A minibinder against a PIN-like protein from Runella

Our target was a DUF5615 family PIN-like protein from Runella, or possibly one domain of it.

The target sequence: MIVCDENLSQRWINLLTGNGYEFFSIREHLAGISDTEVTQIAIDKNALILTEDKDFGDIVFAQNIKKVSVVLLRYNQPDYETVSQFLLATLQEHFKSEEHCFYTIIENDRTSWNQN

The starting minibinder, 94 residues long: SSEEEKIKEKLIHLTIPEFDEDDDLILVVPVRDKNGEIKFHRIKFSKDENGNVYIKVDDKEPQEFDYEPGEYELRLIIDENGEVLELELTPLSQ

Predicted complex (target, then binder):
Amino acid sequence: MIVCDENLSQRWINLLTGNGYEFFSIREHLAGISDTEVTQIAIDKNALILTEDKDFGDIVFAQNIKKVSVVLLRYNQPDYETVSQFLLATLQEHFKSEEHCFYTIIENDRTSWNQN
Amino acid sequence: SSEEEKIKEKLIHLTIPEFDEDDDLILVVPVRDKNGEIKFHRIKFSKDENGNVYIKVDDKEPQEFDYEPGEYELRLIIDENGEVLELELTPLSQ
Repeated sequence: MIVCDENLSQRWINLLTGNGYEFFSIREHLAGISDTEVTQIAIDKNALILTEDKDFGDIVFAQNIKKVSVVLLRYNQPDYETVSQFLLATLQEHFKSEEHCFYTIIENDRTSWNQN
Repeated sequence: SSEEEKIKEKLIHLTIPEFDEDDDLILVVPVRDKNGEIKFHRIKFSKDENGNVYIKVDDKEPQEFDYEPGEYELRLIIDENGEVLELELTPLSQ
């Protein structure tokens, strides 16, 4: 289960659909609810939160230590393929492992991708 | 071109909140090695009963750092195999 916050770009929701992930879009179902309400929905669904908003990600994680996992995507537009690969690997790792509550920050550093 | 296999610098800006000695903050950072394989590094922030804060990369020895809640830059130096060689945590507003 993945809870997609209201500001998450549609391309990431499309990536989830194309890879068979189950998700709940706040924008589609509950637009305008508070950050606290989004967090409680994720806790109730035993879901991770997927977001591009650093302030939201930091606050949710800080206020809910041990209750919810957060994946934050931070990237420059030319690196969408690389960020997609990191995201898919992160989701695979999360759903294979024992439940852990952690904050995953996916950032794209262009120098990290210059080989092959 | 094979000599372009170099160390990488990764800079992460994050807010480290006030937290209790019973709570560990776990940050996960994905990196890619020279072969394109993705590795995940777990960076754990913990606090002892005296309020001293430690940062630990994966299974390595914890490092104490001078902590106040706030904004930080986490600097990771990563080798061509995706292993963390150095970690540095710097306050952004002091």

The site combined an exposed strand with neighbouring helices. In the starting model, binder residues Ile26 and Val28 made backbone hydrogen bonds to the target's Tyr103 and Ile105. To one side, the binder lay against a target helix bearing Gln85, Phe86, Ala89, Thr90 and Glu93. To the other, it reached the target's Asp58, Ala62, Ile65 and Lys66.

None of these binders was made or assayed, so every structure and outcome here is a prediction. A script chose the changes, and each mutant was compared with the best design so far, the parent.

1. We begin with Ile38 to Phe, in the binder's third strand, where the isoleucine rested on the target's Gln85, Phe86 and Ala89. The mutant came out level in the prediction, and the parent stayed. The ring met the same residues, so this helix face seemed to have room for a larger hydrophobic group without rewarding it.

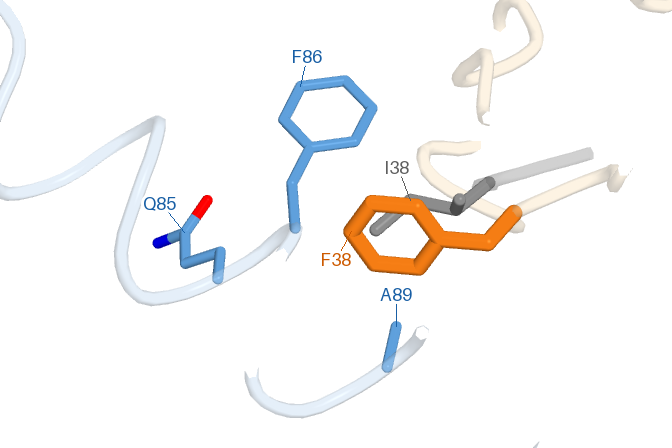
Ile38 to Phe beside target Gln85, Phe86 and Ala89, with the old side chain gray, the new one orange and the target's residues blue. Throughout, dashed lines are the polar contacts of just the one model drawn; the text counts only contacts that most of the models share.

2. Next came Phe19 to Tyr, Ile26 to Lys and Leu27 to Lys. Phe19, in a loop, only grazed the target's Ile65. In the second strand, Ile26 lay on target Phe102 and paired with the Tyr103 backbone, while Leu27 covered Tyr103 and Ile105. This mutant came out far behind in the prediction and was dropped. It had no reliable pose from which to read contacts. Adjacent charges on a hydrophobic stretch may have been costly, though no change was isolated.

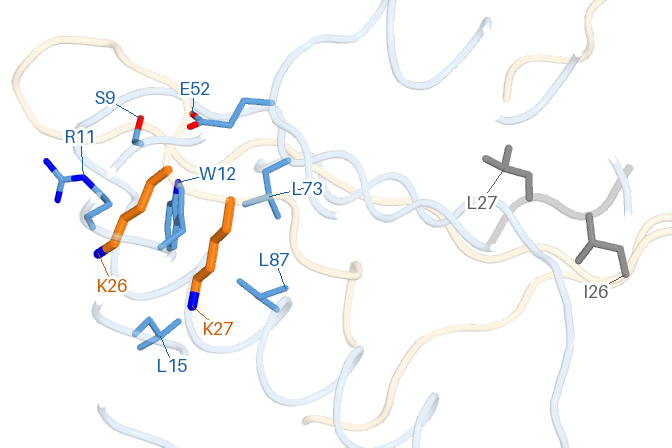
Ile26 to Lys and Leu27 to Lys, with the mutant laid onto the parent's pose, near target Trp12, Leu15, Leu73 and Leu87.

3. This mutant combined Ile26 to Leu, Pro30 to Ala and Phe40 to Asp. Ile26 sat on the target's Phe102, Pro30 on Phe86 and Ile106, and third-strand Phe40 on Ala89, Thr90 and Glu93. The prediction put it far behind, and it was discarded. Again the binder could not be placed with confidence. Replacing an aromatic ring with a negative charge near target Glu93 was a plausible cause, but the other changes could have contributed.

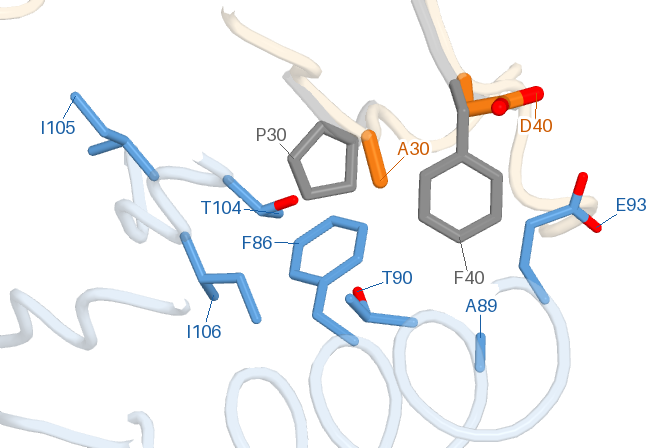
Pro30 to Ala and Phe40 to Asp, with the mutant laid onto the parent's pose, near target Phe86, Ala89, Thr90, Glu93 and Ile106.

4. Here the changes were Glu4 to Ser, Leu11 to Pro and Ser93 to Asn. Glu4, in a loop, brushed the target's Gln115, first-strand Leu11 brushed Glu107, and Ser93 had no lasting contact. The result was a predicted tie, leaving the parent in place. Pro11 still skimmed Glu107 and the other two had no steady partner, so probably little was at stake.

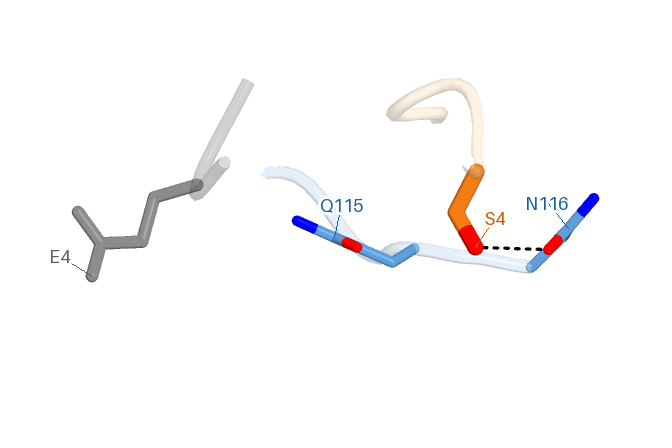
Glu4 to Ser, with the parent laid onto the new pose, near target Gln115 and Asn116.

5. Lys10 to Phe altered a first-strand residue that just reached the target's Glu107. The mutant came out even in the prediction and was not kept. The ring only grazed target Asp109, apparently finding little to bury itself against on this acidic stretch.

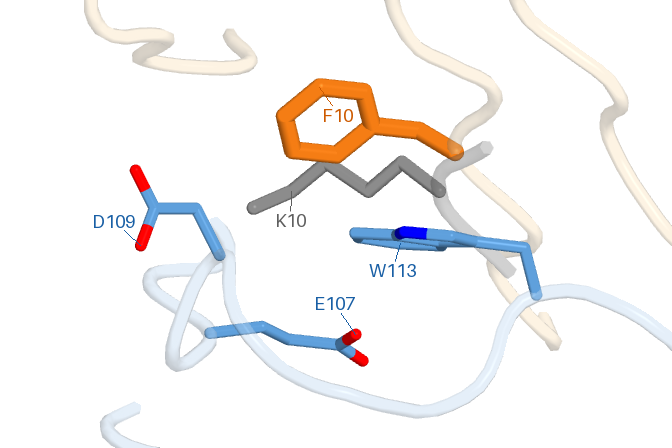
Lys10 to Phe near target Glu107, Asp109 and Trp113.

6. Then came Lys10 to Asn, Leu14 to Met and Phe19 to Tyr. The old residues all touched the target lightly: Lys10 at Glu107, first-strand Leu14 at Lys54 and Asp58, and Phe19 at Ile65. The prediction did not separate mutant from parent, so the parent remained. Asn10 now brushed target Thr111, Met14 also reached Phe61, and Tyr19 stayed by Ile65, all faintly. Since Tyr19 was tolerated here, the lysines became the likelier explanation for mutant 2.

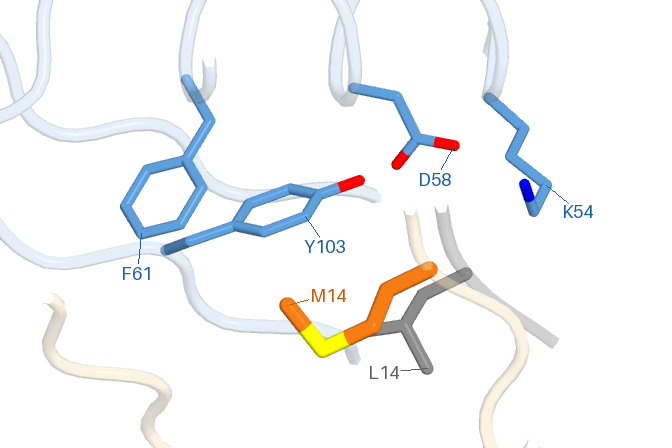
Leu14 to Met near target Lys54, Asp58, Phe61 and Tyr103.

7. Val31 to Ser changed a second-strand residue at the fringe of the target's Phe86. This mutant came out ahead in the prediction and became the parent. The serine itself only skimmed Phe86 and Asp109. Elsewhere, binder Lys10 gained a salt bridge to Asp109, Ile12 settled on Glu107, and Glu5 paired with the backbone of Asn114. A small polar side chain may have suited the nearby acidic loop, though the benefit looked indirect.

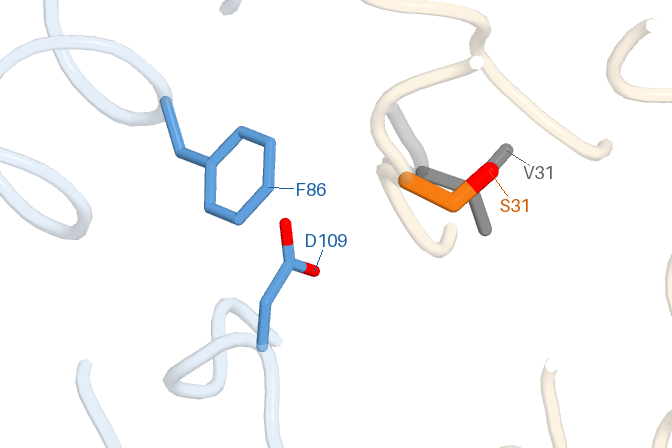
Val31 to Ser near target Phe86 and Asp109.

8. To the new parent were added Lys10 to Gln, Ile12 to Lys and Asp22 to Glu. Lys10 had its salt bridge to target Asp109, first-strand Ile12 lay on Ile105 and Glu107, and loop residue Asp22 had a backbone hydrogen bond with Lys66. In the prediction the mutant fell behind, and it was set aside. Gln10 only brushed Asp109 and Thr111, Glu22 lost its contact, and Lys12 left Ile105 while forming a salt bridge to Glu107. The new ion pair apparently could not repay the combined losses.

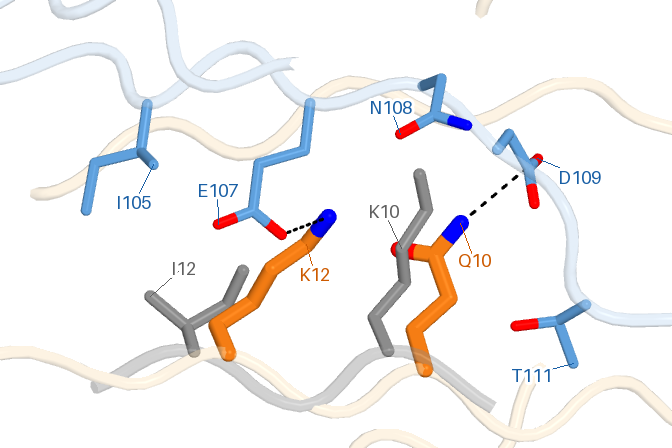
Lys10 to Gln and Ile12 to Lys near target Ile105, Glu107, Asp109 and Thr111.

9. This mutant carried Glu5 to Tyr, Pro30 to Tyr and Ile38 to Ala. Glu5, in a loop, paired with the target's Asn114 backbone, Pro30 sat on Phe86 and Ile106, and Ile38 covered Gln85, Phe86 and Ala89. It came out far behind in the prediction and went no further. The pose shifted: Tyr5 had no steady contact, Tyr30 hydrogen-bonded to target Asp79, and Ala38 moved to Thr82. Binder Asp24 also ended up near the like-charged Glu99. Enlarging one side chain over Phe86 while shrinking another probably spoiled the fit.

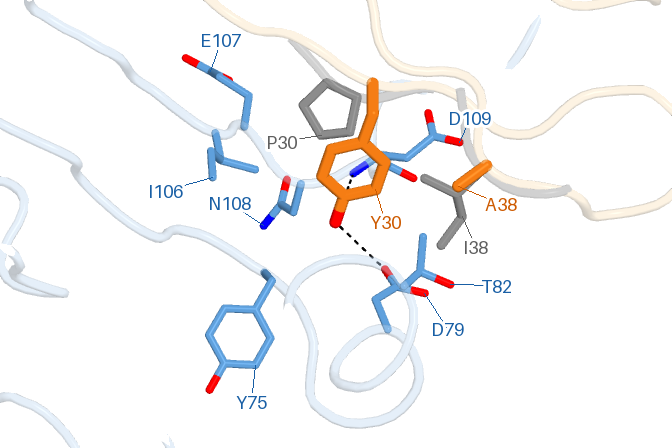
Pro30 to Tyr and Ile38 to Ala, with the parent laid onto the new pose, near target Asp79, Thr82, Ile106 and Asn108.

10. Ser2 to Leu changed the binder's tip, which just reached the target's Asn116. The two designs finished level in the prediction, and the parent was retained. Leu2 had no steady contact. The model also lost the binder-to-target contacts of Glu5 with Asn114 and Ile12 with Glu107, and Thr15's hydrogen bond to Asp58, suggesting that these counted for little.

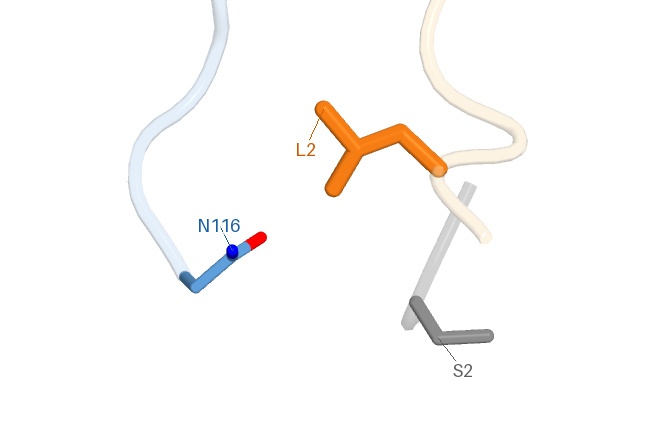
Ser2 to Leu, with the parent laid onto the new pose, near target Asn116.

11. With Arg32 to Lys, the old second-strand residue hydrogen-bonded to the target's Gln85 and leaned on Phe86. The prediction was a draw, so arginine stayed. Lysine kept both contacts and added a backbone hydrogen bond with target Asp109. Either long chain with a charged tip seemed able to do the job.

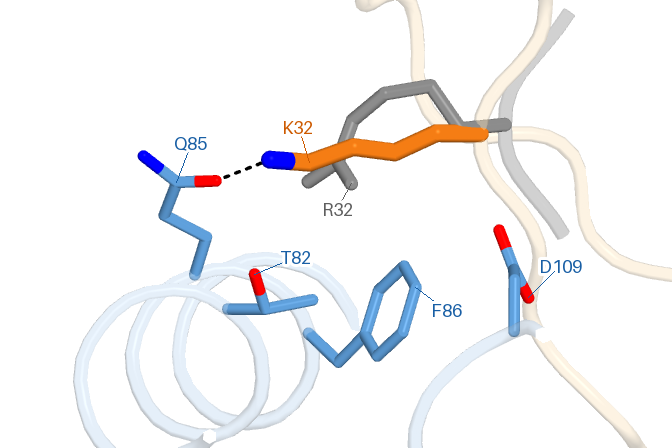
Arg32 to Lys near target Thr82, Gln85, Phe86 and Asp109.

12. Lys6 to Leu replaced a loop residue lying against the target's Trp113. This mutant came out neither ahead nor behind in the prediction, and was not adopted. Leucine lay on the same ring, suggesting that lysine's hydrocarbon stem, more than its charge, made the contact.

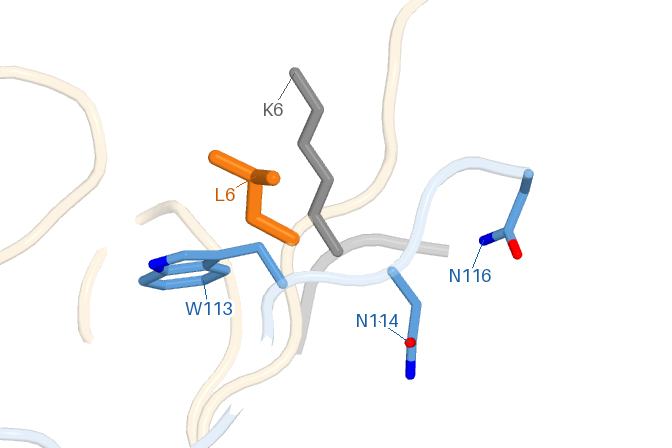
Lys6 to Leu near target Trp113, Asn114 and Asn116.

13. Next were Leu27 to Ile, Val28 to Ile and Glu64 to Val. Leu27 covered the target's Tyr103 and Ile105, Val28 paired with their backbones while touching Phe102 and Thr104, and loop residue Glu64 had no regular partner. The mutant came out level in the prediction, and the parent stood. Ile27 kept only Tyr103, Ile28 preserved the valine's contacts, and Val64 remained uninvolved. Branched side chains suit strands, which likely helped the pairing survive.

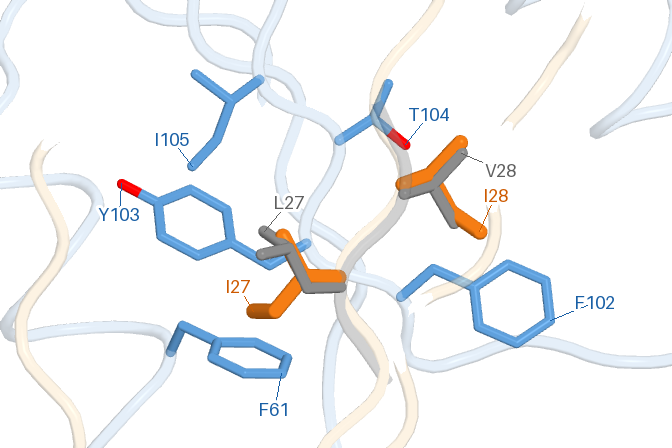
Val28 to Ile and Leu27 to Ile near target Phe102, Tyr103, Thr104 and Ile105.

14. This mutant joined Lys6 to Glu, Val28 to Ile and Ser31 to Val. Lys6 lay on the target's Trp113, Val28 paired with Tyr103 and Ile105, and Ser31 skimmed Phe86 and Asp109. The prediction placed it behind the parent, which stayed. Glu6 moved to target Thr111, while Ile28 and Val31 kept their predecessors' contacts. Since Ile28 had been tolerated before, the likely causes were the reversal of mutant 7, the loss of the Trp113 contact, or both.

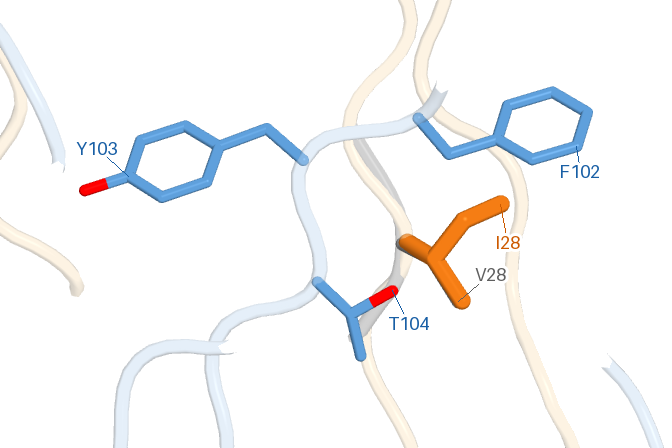
Val28 to Ile near target Phe102, Tyr103 and Thr104.

15. Then came His13 to Pro, Ile26 to Arg and Leu27 to Gln. First-strand His13 grazed the target's Lys54 and Arg74, Ile26 lay on Phe102 and paired with Tyr103, and Leu27 covered Tyr103 and Ile105. The mutant came out ahead in the prediction and took over as parent. Pro13 nestled against Lys54 and Ile106, Gln27 lay on Phe102, and Arg26 rested on Cys101 and formed a salt bridge to Glu99. The strand pairing had slipped by one residue, with Arg26 now bonded to the Phe102 backbone. Binder Lys10 and Leu11 also gained hydrogen bonds to Ile106 and Asn108, respectively. The new alignment may explain why a positive residue was accepted at 26, unlike in mutant 2, but no single change could be credited.

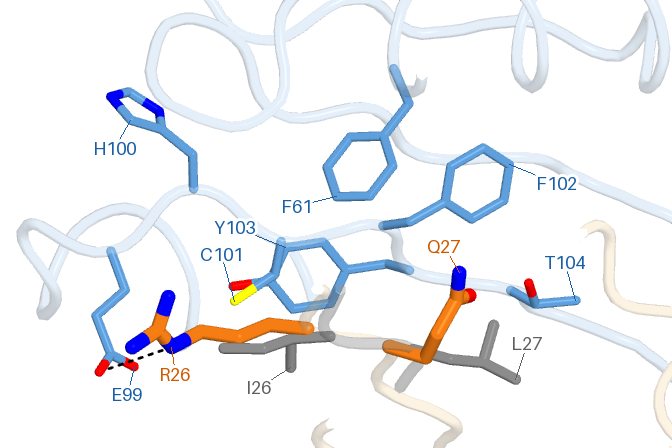
Ile26 to Arg and Leu27 to Gln near target Glu99, Cys101, Phe102 and Tyr103.

16. Arg26 to Val altered the residue that bridged to the target's Glu99, lay on Cys101 and paired with Phe102. It came out behind in the prediction, so arginine was kept. Valine held on to Cys101 and the backbone bond but lost Glu99, and binder Arg42 left target Glu93 to pair with Glu99 instead. In this alignment, a long positive side chain at 26 seemed to let both glutamates have partners.

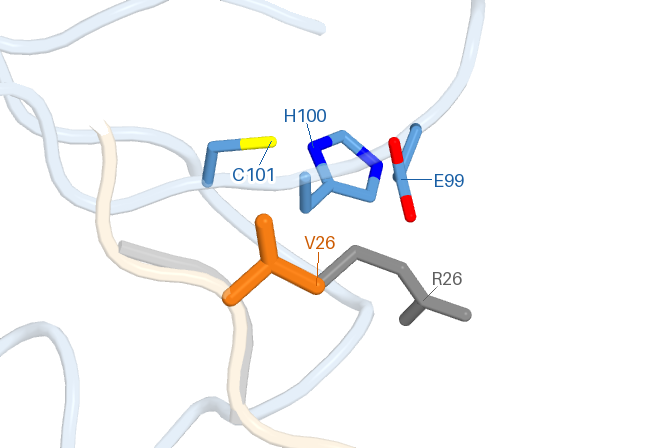
Arg26 to Val near target Glu99, His100 and Cys101.

17. Ile7 to Val shortened a first-strand residue that touched the target's Ser112 and paired with its backbone. Mutant and parent came out even in the prediction, and the parent remained. Valine kept both interactions, so the extra methyl group was apparently dispensable.

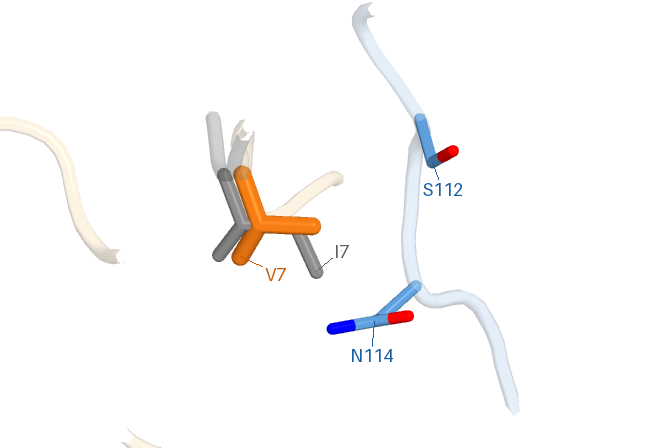
Ile7 to Val near target Ser112 and Asn114.

The best design overall was mutant 15, carrying His13 to Pro, Ile26 to Arg, Leu27 to Gln and Val31 to Ser. It came out far ahead of the start in the prediction, with a confidently modelled interface.

Its sequence: SSEEEKIKEKLIPLTIPEFDEDDDLRQVVPSRDKNGEIKFHRIKFSKDENGNVYIKVDDKEPQEFDYEPGEYELRLIIDENGEVLELELTPLSQ

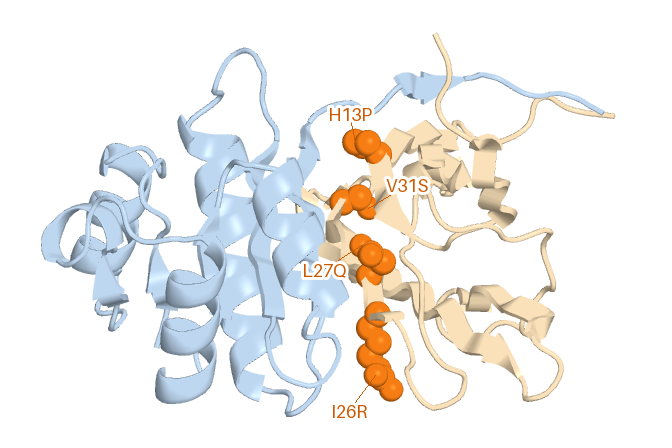
The whole final complex, with the target pale blue, the binder pale orange and the side chains that differ from the start as orange spheres.

So what did this target want? The predictions favored backbone pairing, with binder residues 26 and 28 against target Phe102 and Thr104, and residues 7 and 9 against Ser112 and Arg110. Valine or isoleucine served at 7 and, in the earlier alignment, at 28. The helix around target Phe86 took hydrophobic cover from Pro30, Ile or Phe at 38, and Phe40, with Arg or Lys at 32 reaching Gln85.

Around that core, the favored design matched charges. Binder Arg26 met Glu99, Arg42 met Glu93, Lys8 and Lys10 met Asp109, Glu9 met Arg110, and Asp22 and Asp23 met Lys66. Of these, only Arg26 was changed alone while holding its salt bridge, and the predictions preferred it to valine. They also preferred serine to valine at 31, while Pro13 and Gln27 were favored only as part of a group.

The predictions argued against lysines at both 26 and 27, and against combinations that replaced Pro30 while stripping hydrophobic bulk from 38 or 40. Adding hydrophobic side chains at the fringes, at 2, 6 or 10, brought no predicted gain.